# Minibinder variants against a P-II family nitrogen regulator

The target was a P-II family nitrogen regulator from Actinomycetota.

Target sequence: MKRIEAIIRPERLGQVAALLESAGINGFTITDVRGHGSSPQATGEYRGHQYQMLVAHKLLVSVFVEDDELDTAIAAIAGGATTGKAGDGFVAVSEVTATYRISTGAVEPTTP

Starting binder sequence: GKLRIELNSYNMSAREALMKGVAIFKLGRDIKAEIVKEYNVDEDYMSLTFFYFDGNVVIVFRGPDELIYDLKDRLEEELGVELEAEPD

In silico complex, binder last:
């Protein structure tokens, strides 16, 4: 099992969500986050002048997938999120050794 | 305070629930941005989380009670529905 953590542009959420659903990936969490990166995306205004802000608003998409679902999930996220420009975000994948369902008293490992 | 919004697939398809949830989440983000600007507070004063699982959507806003109740009122007006918020 894998955990996927993706940082995406907020305006791409609809496309990412639709592609994940179409791929049969039926569980994910989205959190509003702020990032500080080498290529700021936000522009601020001060006394009528625009300037680039060092902080960008992003969404964190968190999803758990089986090993054989990983490539499909990455394709859905990347396909939904990409604009082709710097600041599109990134995807991190980590190994998950087990999950447990709290509602059943967490006796046996479960799958997503 | 906390504002919690739930959608499920009992009355609509999973895709319908998801896409309605996305629309509400986006609207809530826009209203949150207006509120933090109007109250002249840091954007970190309010948080927003979207959960989707198997045709069920849960959206949660958290922040100071005054801001959460203002968010609730504005969302109710835009959506034409009654929402429930809880104080801290």

All structures and binding effects described here were predicted by computation, and none was measured.

## Step 1: R15H

Binder R15, in helix 1, formed a salt bridge with target E21 and a hydrogen bond to target S22. With histidine there, predicted affinity was about the same, and the starting design remained the current lead. H15 packed against and hydrogen-bonded to target E21, which may have offset the lost contacts.

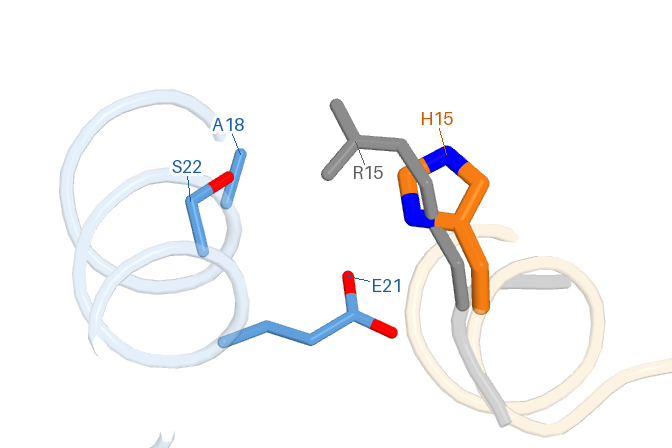
R15H near target A18, E21 and S22, with the old side chain gray, the new one orange and target residues blue. Only one of the repeated predictions is pictured each time, with dashes for its possible hydrogen bonds; the text follows the consensus of the predictions, so the two can differ.

## Step 2: F50M

In strand 2, binder F50 paired its backbone with target I30 and rested against that residue. Methionine was predicted to stabilize the complex greatly, and this variant became the current lead. M50 kept the same contacts, while binder R29 gained packing against target D32. A flexible chain probably fitted this site better than a rigid ring.

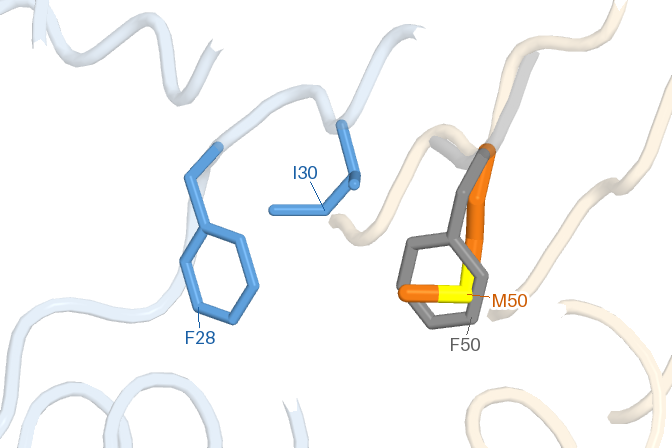
F50M beside target F28 and I30.

## Step 3: R29K

In the current lead, R29 of helix 1 lay against target P10 and D32. Lysine left predicted affinity essentially unchanged and was not kept. K29 preserved that packing and formed a salt bridge with target D32, suggesting that either long, positive side chain could serve.

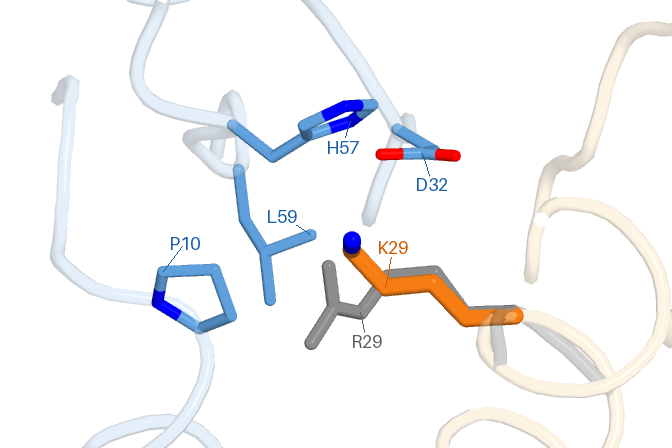
R29K among target P10, D32, H57 and L59.

## Step 4: M19E

Binder M19, in helix 1, touched A17 and A18 of a target helix. The mutation to glutamate was predicted to be roughly neutral, so methionine stayed. E19 made no lasting contact, and binder R15 lost its packing against target E21. These contacts apparently contributed little.

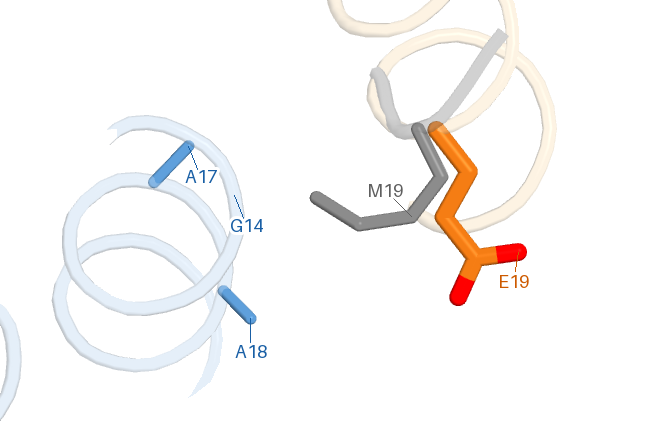
M19E near target G14, A17 and A18.

## Step 5: L48A

Binder L48, in strand 2, packed against target D32 and shared a backbone hydrogen bond with it. Predicted affinity held about level with alanine, and leucine was retained. A48 kept only the backbone bond, while binder R29 gained contact with target L59. The leucine's packing therefore seemed dispensable.

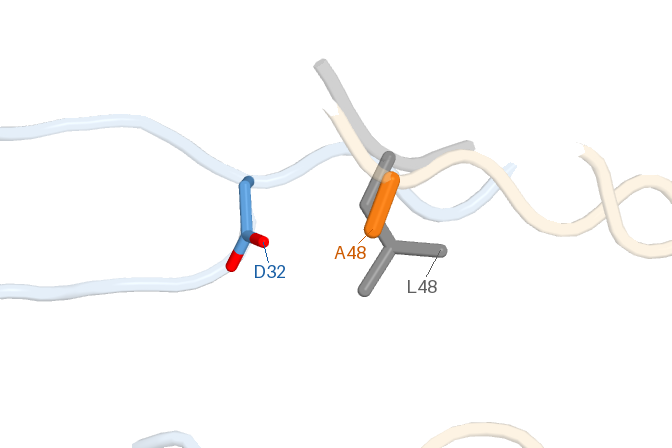
L48A beside target D32.

## Step 6: D54N

Binder loop residue D54 was hydrogen-bonded, backbone to backbone, to target N26. Predicted affinity was higher with asparagine, and D54N joined F50M in the current lead. N54 made the same bond, so the contacts did not explain the gain, though removing a negative charge may have helped.

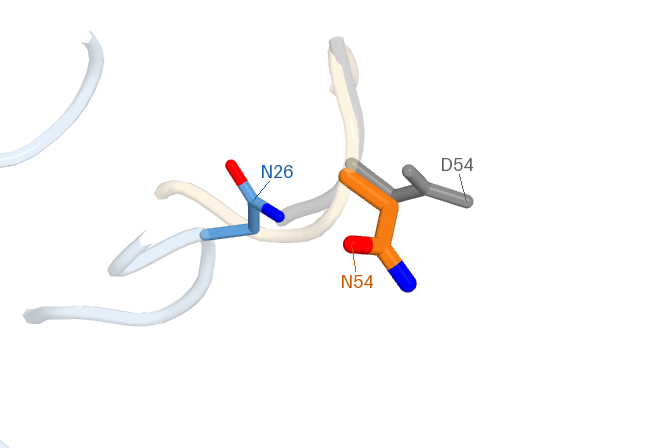
D54N beside target N26.

## Step 7: A33Y

Binder A33, in helix 1, had no persistent contact with the target. Tyrosine was predicted to stabilize the complex and was carried forward. Y33 hydrogen-bonded to target D32 and packed against target D32 and H57. The larger side chain likely spanned a gap that alanine could not, bringing a ring and a hydroxyl to a polar surface.

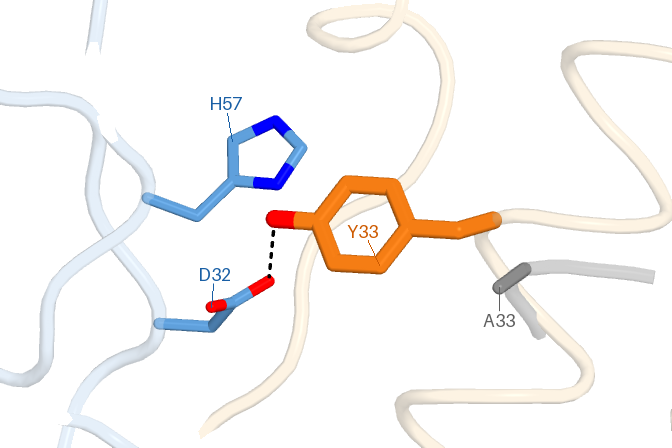
A33Y with target D32 and H57.

## Step 8: M50Y

This step placed tyrosine at binder M50, which met target I30 through packing and backbone pairing. Predicted affinity was much lower, and methionine stayed. The variant could not be placed reliably on the target. A bulky ring with a polar hydroxyl may have been hard to bury at this hydrophobic site.

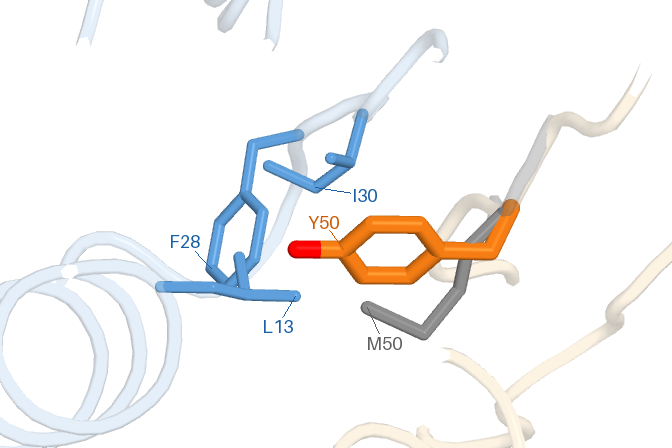
M50Y laid onto the earlier design's pose, near target L13, F28 and I30.

## Step 9: K37E

Binder K37, in helix 1, made no sustained target contact. Reversing its charge was predicted to destabilize the complex severely, so the mutation was dropped. E37 also found no partner, but the binder shifted. Binder R15 and Y33 lost their packing against target A18 and D32, respectively, and binder D42 lost its salt bridge to target R34. Extra negative charge near the binder's acidic loop may have disturbed the arrangement.

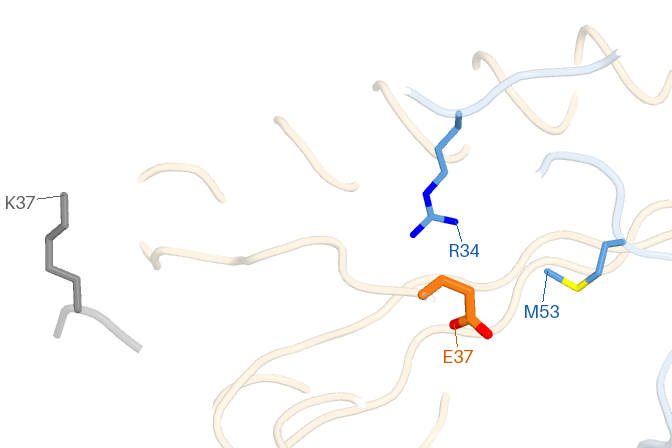
K37E with the old binder laid onto the new pose, showing target R34 and M53.

## Step 10: R29I

Binder R29 now had a salt bridge to target D32 as well as packing against target P10 and D32. Isoleucine gave far lower predicted affinity and was rejected. I29 only grazed target L59, and binder Y33 lost its hold on target D32. New contacts, from binder F25 to target T31 and a backbone hydrogen bond from binder L48 to target D32, did not compensate. Isoleucine probably lacked the necessary reach and charge.

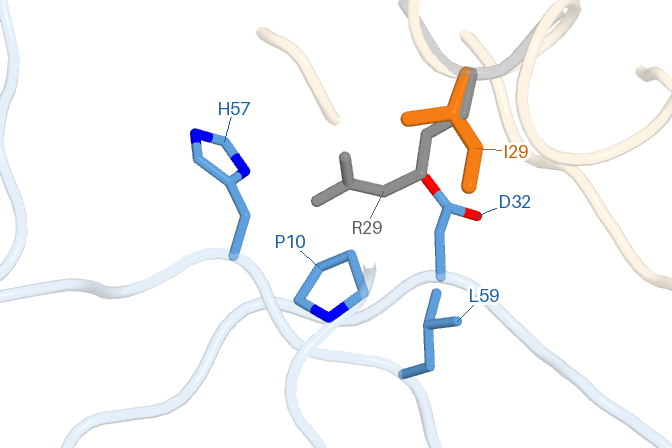
R29I among target P10, D32, H57 and L59.

## Step 11: R29N

Asparagine next replaced the same binder arginine, the partner of target P10 and D32. It was predicted to destabilize the complex, leaving the current lead unchanged. N29 made only marginal contact with target D32, and binder L48 stopped packing there. A short, neutral amide seemed unable to stand in for a long cation.

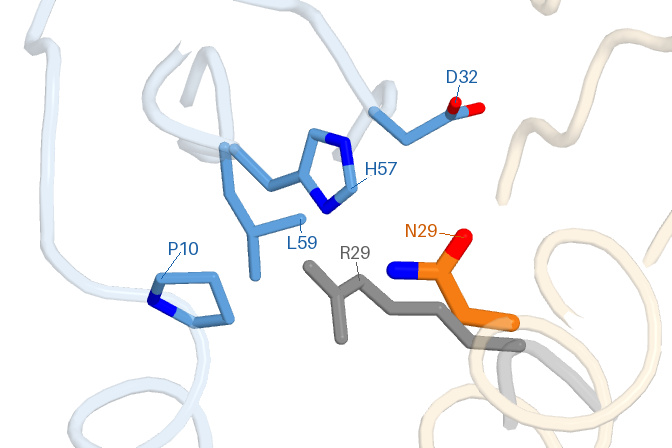
R29N near target P10, D32, H57 and L59.

## Step 12: E38L

Binder E38, in helix 1, had no regular partner on the target. Leucine made no appreciable difference to predicted affinity and was not adopted. L38 was likewise out of contact, consistent with a position away from the interface.

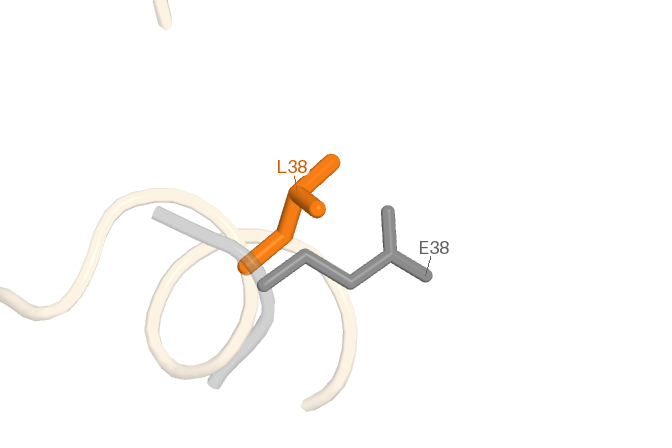
E38L, with no target residue close enough to be drawn.

## Step 13: M50F

This mutation restored the starting phenylalanine at binder M50, against target I30. Predicted affinity was lower, so the current lead kept methionine. F50 made the same backbone bond and packing contact, which left the difference unexplained. Together with steps 2 and 8, the result suggested a site better suited to a flexible chain than to a ring.

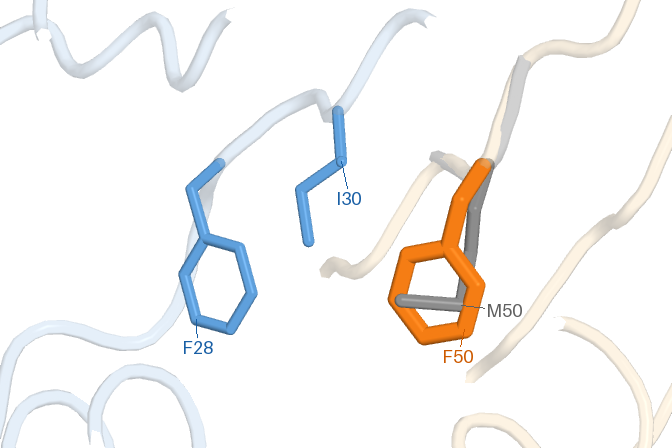
M50F beside target F28 and I30.

## Step 14: F51L

In strand 2, binder F51 rested on target T29. The complex was predicted to be about as stable with leucine, and phenylalanine remained. L51 merely brushed target F28 and T29, so close packing here appeared to matter little.

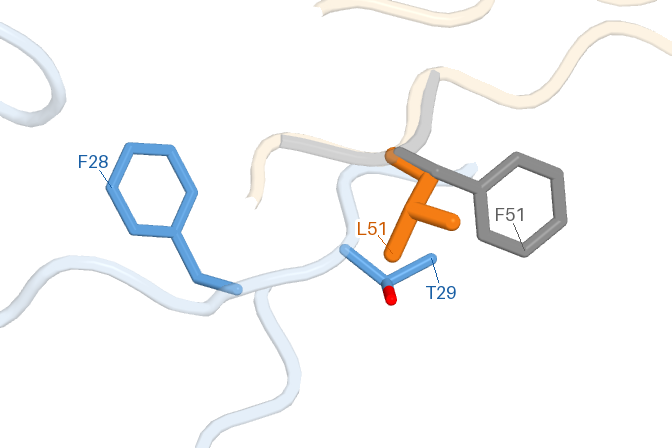
F51L beside target F28 and T29.

## Step 15: D44E

Binder loop residue D44 formed a salt bridge with target R34. Lengthening it to glutamate left predicted affinity much as it was, and aspartate stayed. E44 kept the bridge and added packing against target R34. Charge probably mattered more than length.

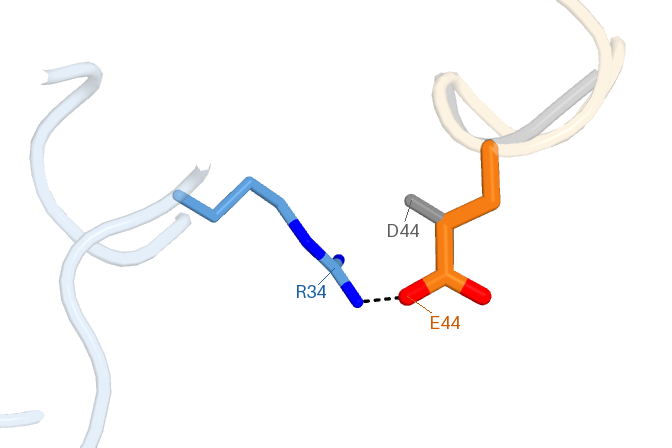
D44E beside target R34.

## Step 16: L48D

Aspartate replaced binder L48, which packed and paired backbones with target D32. The mutation was predicted to destabilize the complex strongly and was discarded. No dependable bound structure emerged. Since alanine had been tolerated, repulsion from target D32 or aspartate's poor fit in strands was a likelier cause than lost packing.

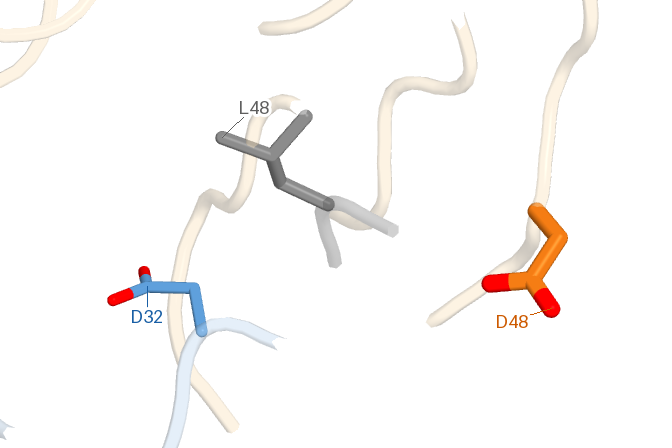
L48D laid onto the earlier design's pose, beside target D32.

## Step 17: R29T

Threonine was tried at binder R29, which touched target P10 and formed a salt bridge with target D32. Predicted affinity fell sharply, and arginine was retained. T29 scarcely reached target H57. Binder Y33 gained a hydrogen bond to target H57 as binder E43 lost its own, and neither binder Y33 nor L48 still packed against target D32. The loss of a long, positive side chain again seemed to unsettle neighboring contacts.

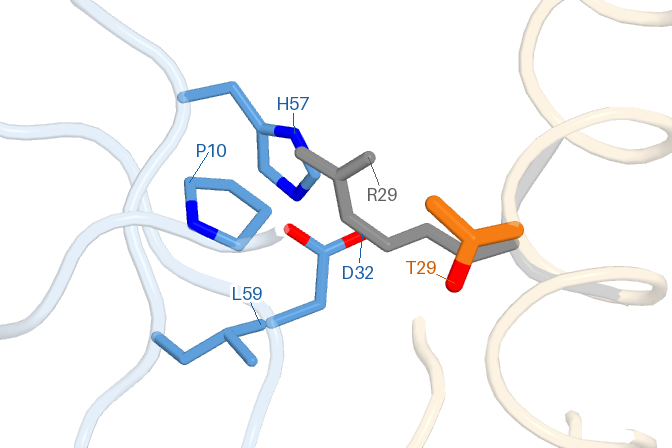
R29T with target P10, D32, H57 and L59.

## Step 18: Y52F

Binder Y52, in strand 2, lay against target N26 and F28 and paired backbones with the latter. Removing its hydroxyl gave much lower predicted affinity, so tyrosine stayed. The variant's placement was too uncertain to assign contacts. The hydroxyl may have suited the polar surroundings near target E21, but it had shown no steady hydrogen bond that would explain the loss.

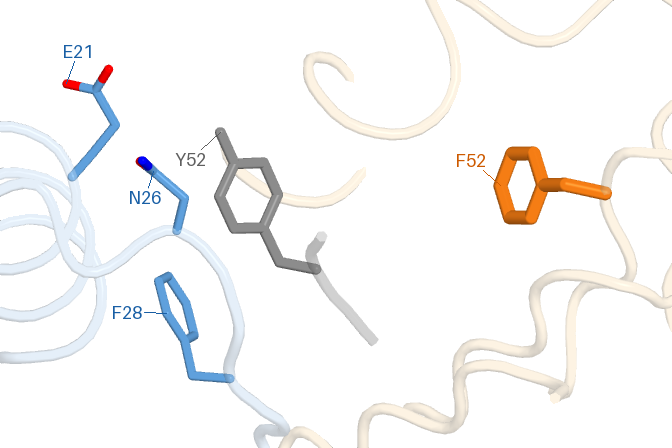
Y52F laid onto the earlier design's pose, near target E21, N26 and F28.

## Step 19: L48Y

Binder L48, the strand partner of target D32, was changed to tyrosine. This was predicted to destabilize the complex greatly, and the current lead stood. The prediction gave no trustworthy binding position. With leucine and alanine both accepted, the large ring may have crowded the area around target D32.

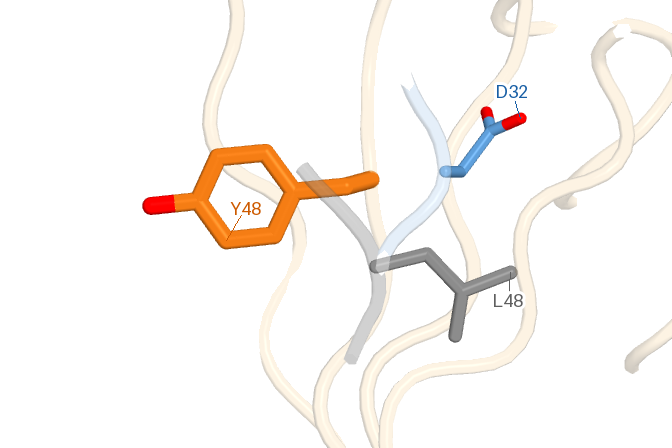
L48Y laid onto the earlier design's pose, beside target D32.

## Final design: F50M+D54N+A33Y

The best design carried F50M+D54N+A33Y. Its predicted affinity was far higher than that of the starting binder, and its interface was modelled with confidence.

Final binder sequence: GKLRIELNSYNMSAREALMKGVAIFKLGRDIKYEIVKEYNVDEDYMSLTMFYFNGNVVIVFRGPDELIYDLKDRLEEELGVELEAEPD

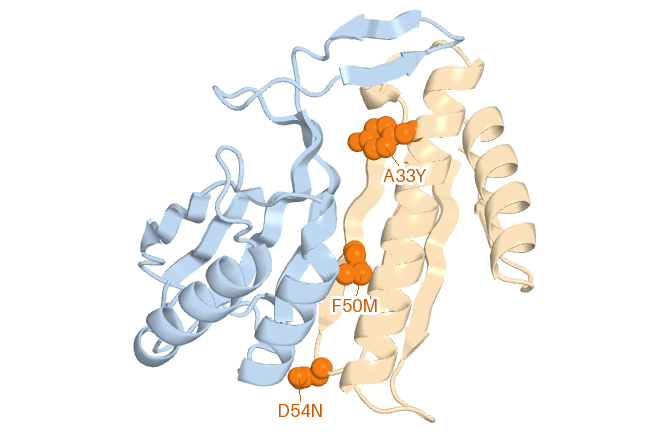
The whole final complex, with the target pale blue, the binder pale orange and side chains that differ from the start as orange spheres.

## What the predictions favored

The predictions favored a binder whose strand 2 and adjoining loop paired with the target backbone, joining binder positions 48, 50, 52 and 54 to target D32, I30, F28 and N26. Among the residues tried, they preferred leucine or alanine at 48, flexible hydrophobic methionine at 50, tyrosine with its hydroxyl at 52, and neutral asparagine at 54.

In binder helix 1, they favored a long cation at 29 and tyrosine at 33, both engaging target D32. Binder L18, V22 and F25 covered a hydrophobic surface that included target L13, A17, F28 and L59, although those binder positions were never varied. The binder's acidic D42, E43 and D44 met target R34. Binder positions 15, 19, 38, 44 and 51 each tolerated the substitution tried.

The binder changes predicted to weaken binding were shorter uncharged residues at 29, aspartate or tyrosine at 48, aromatic rings at 50, phenylalanine at 52, and charge reversal at 37, even though that position had no steady contact with the target.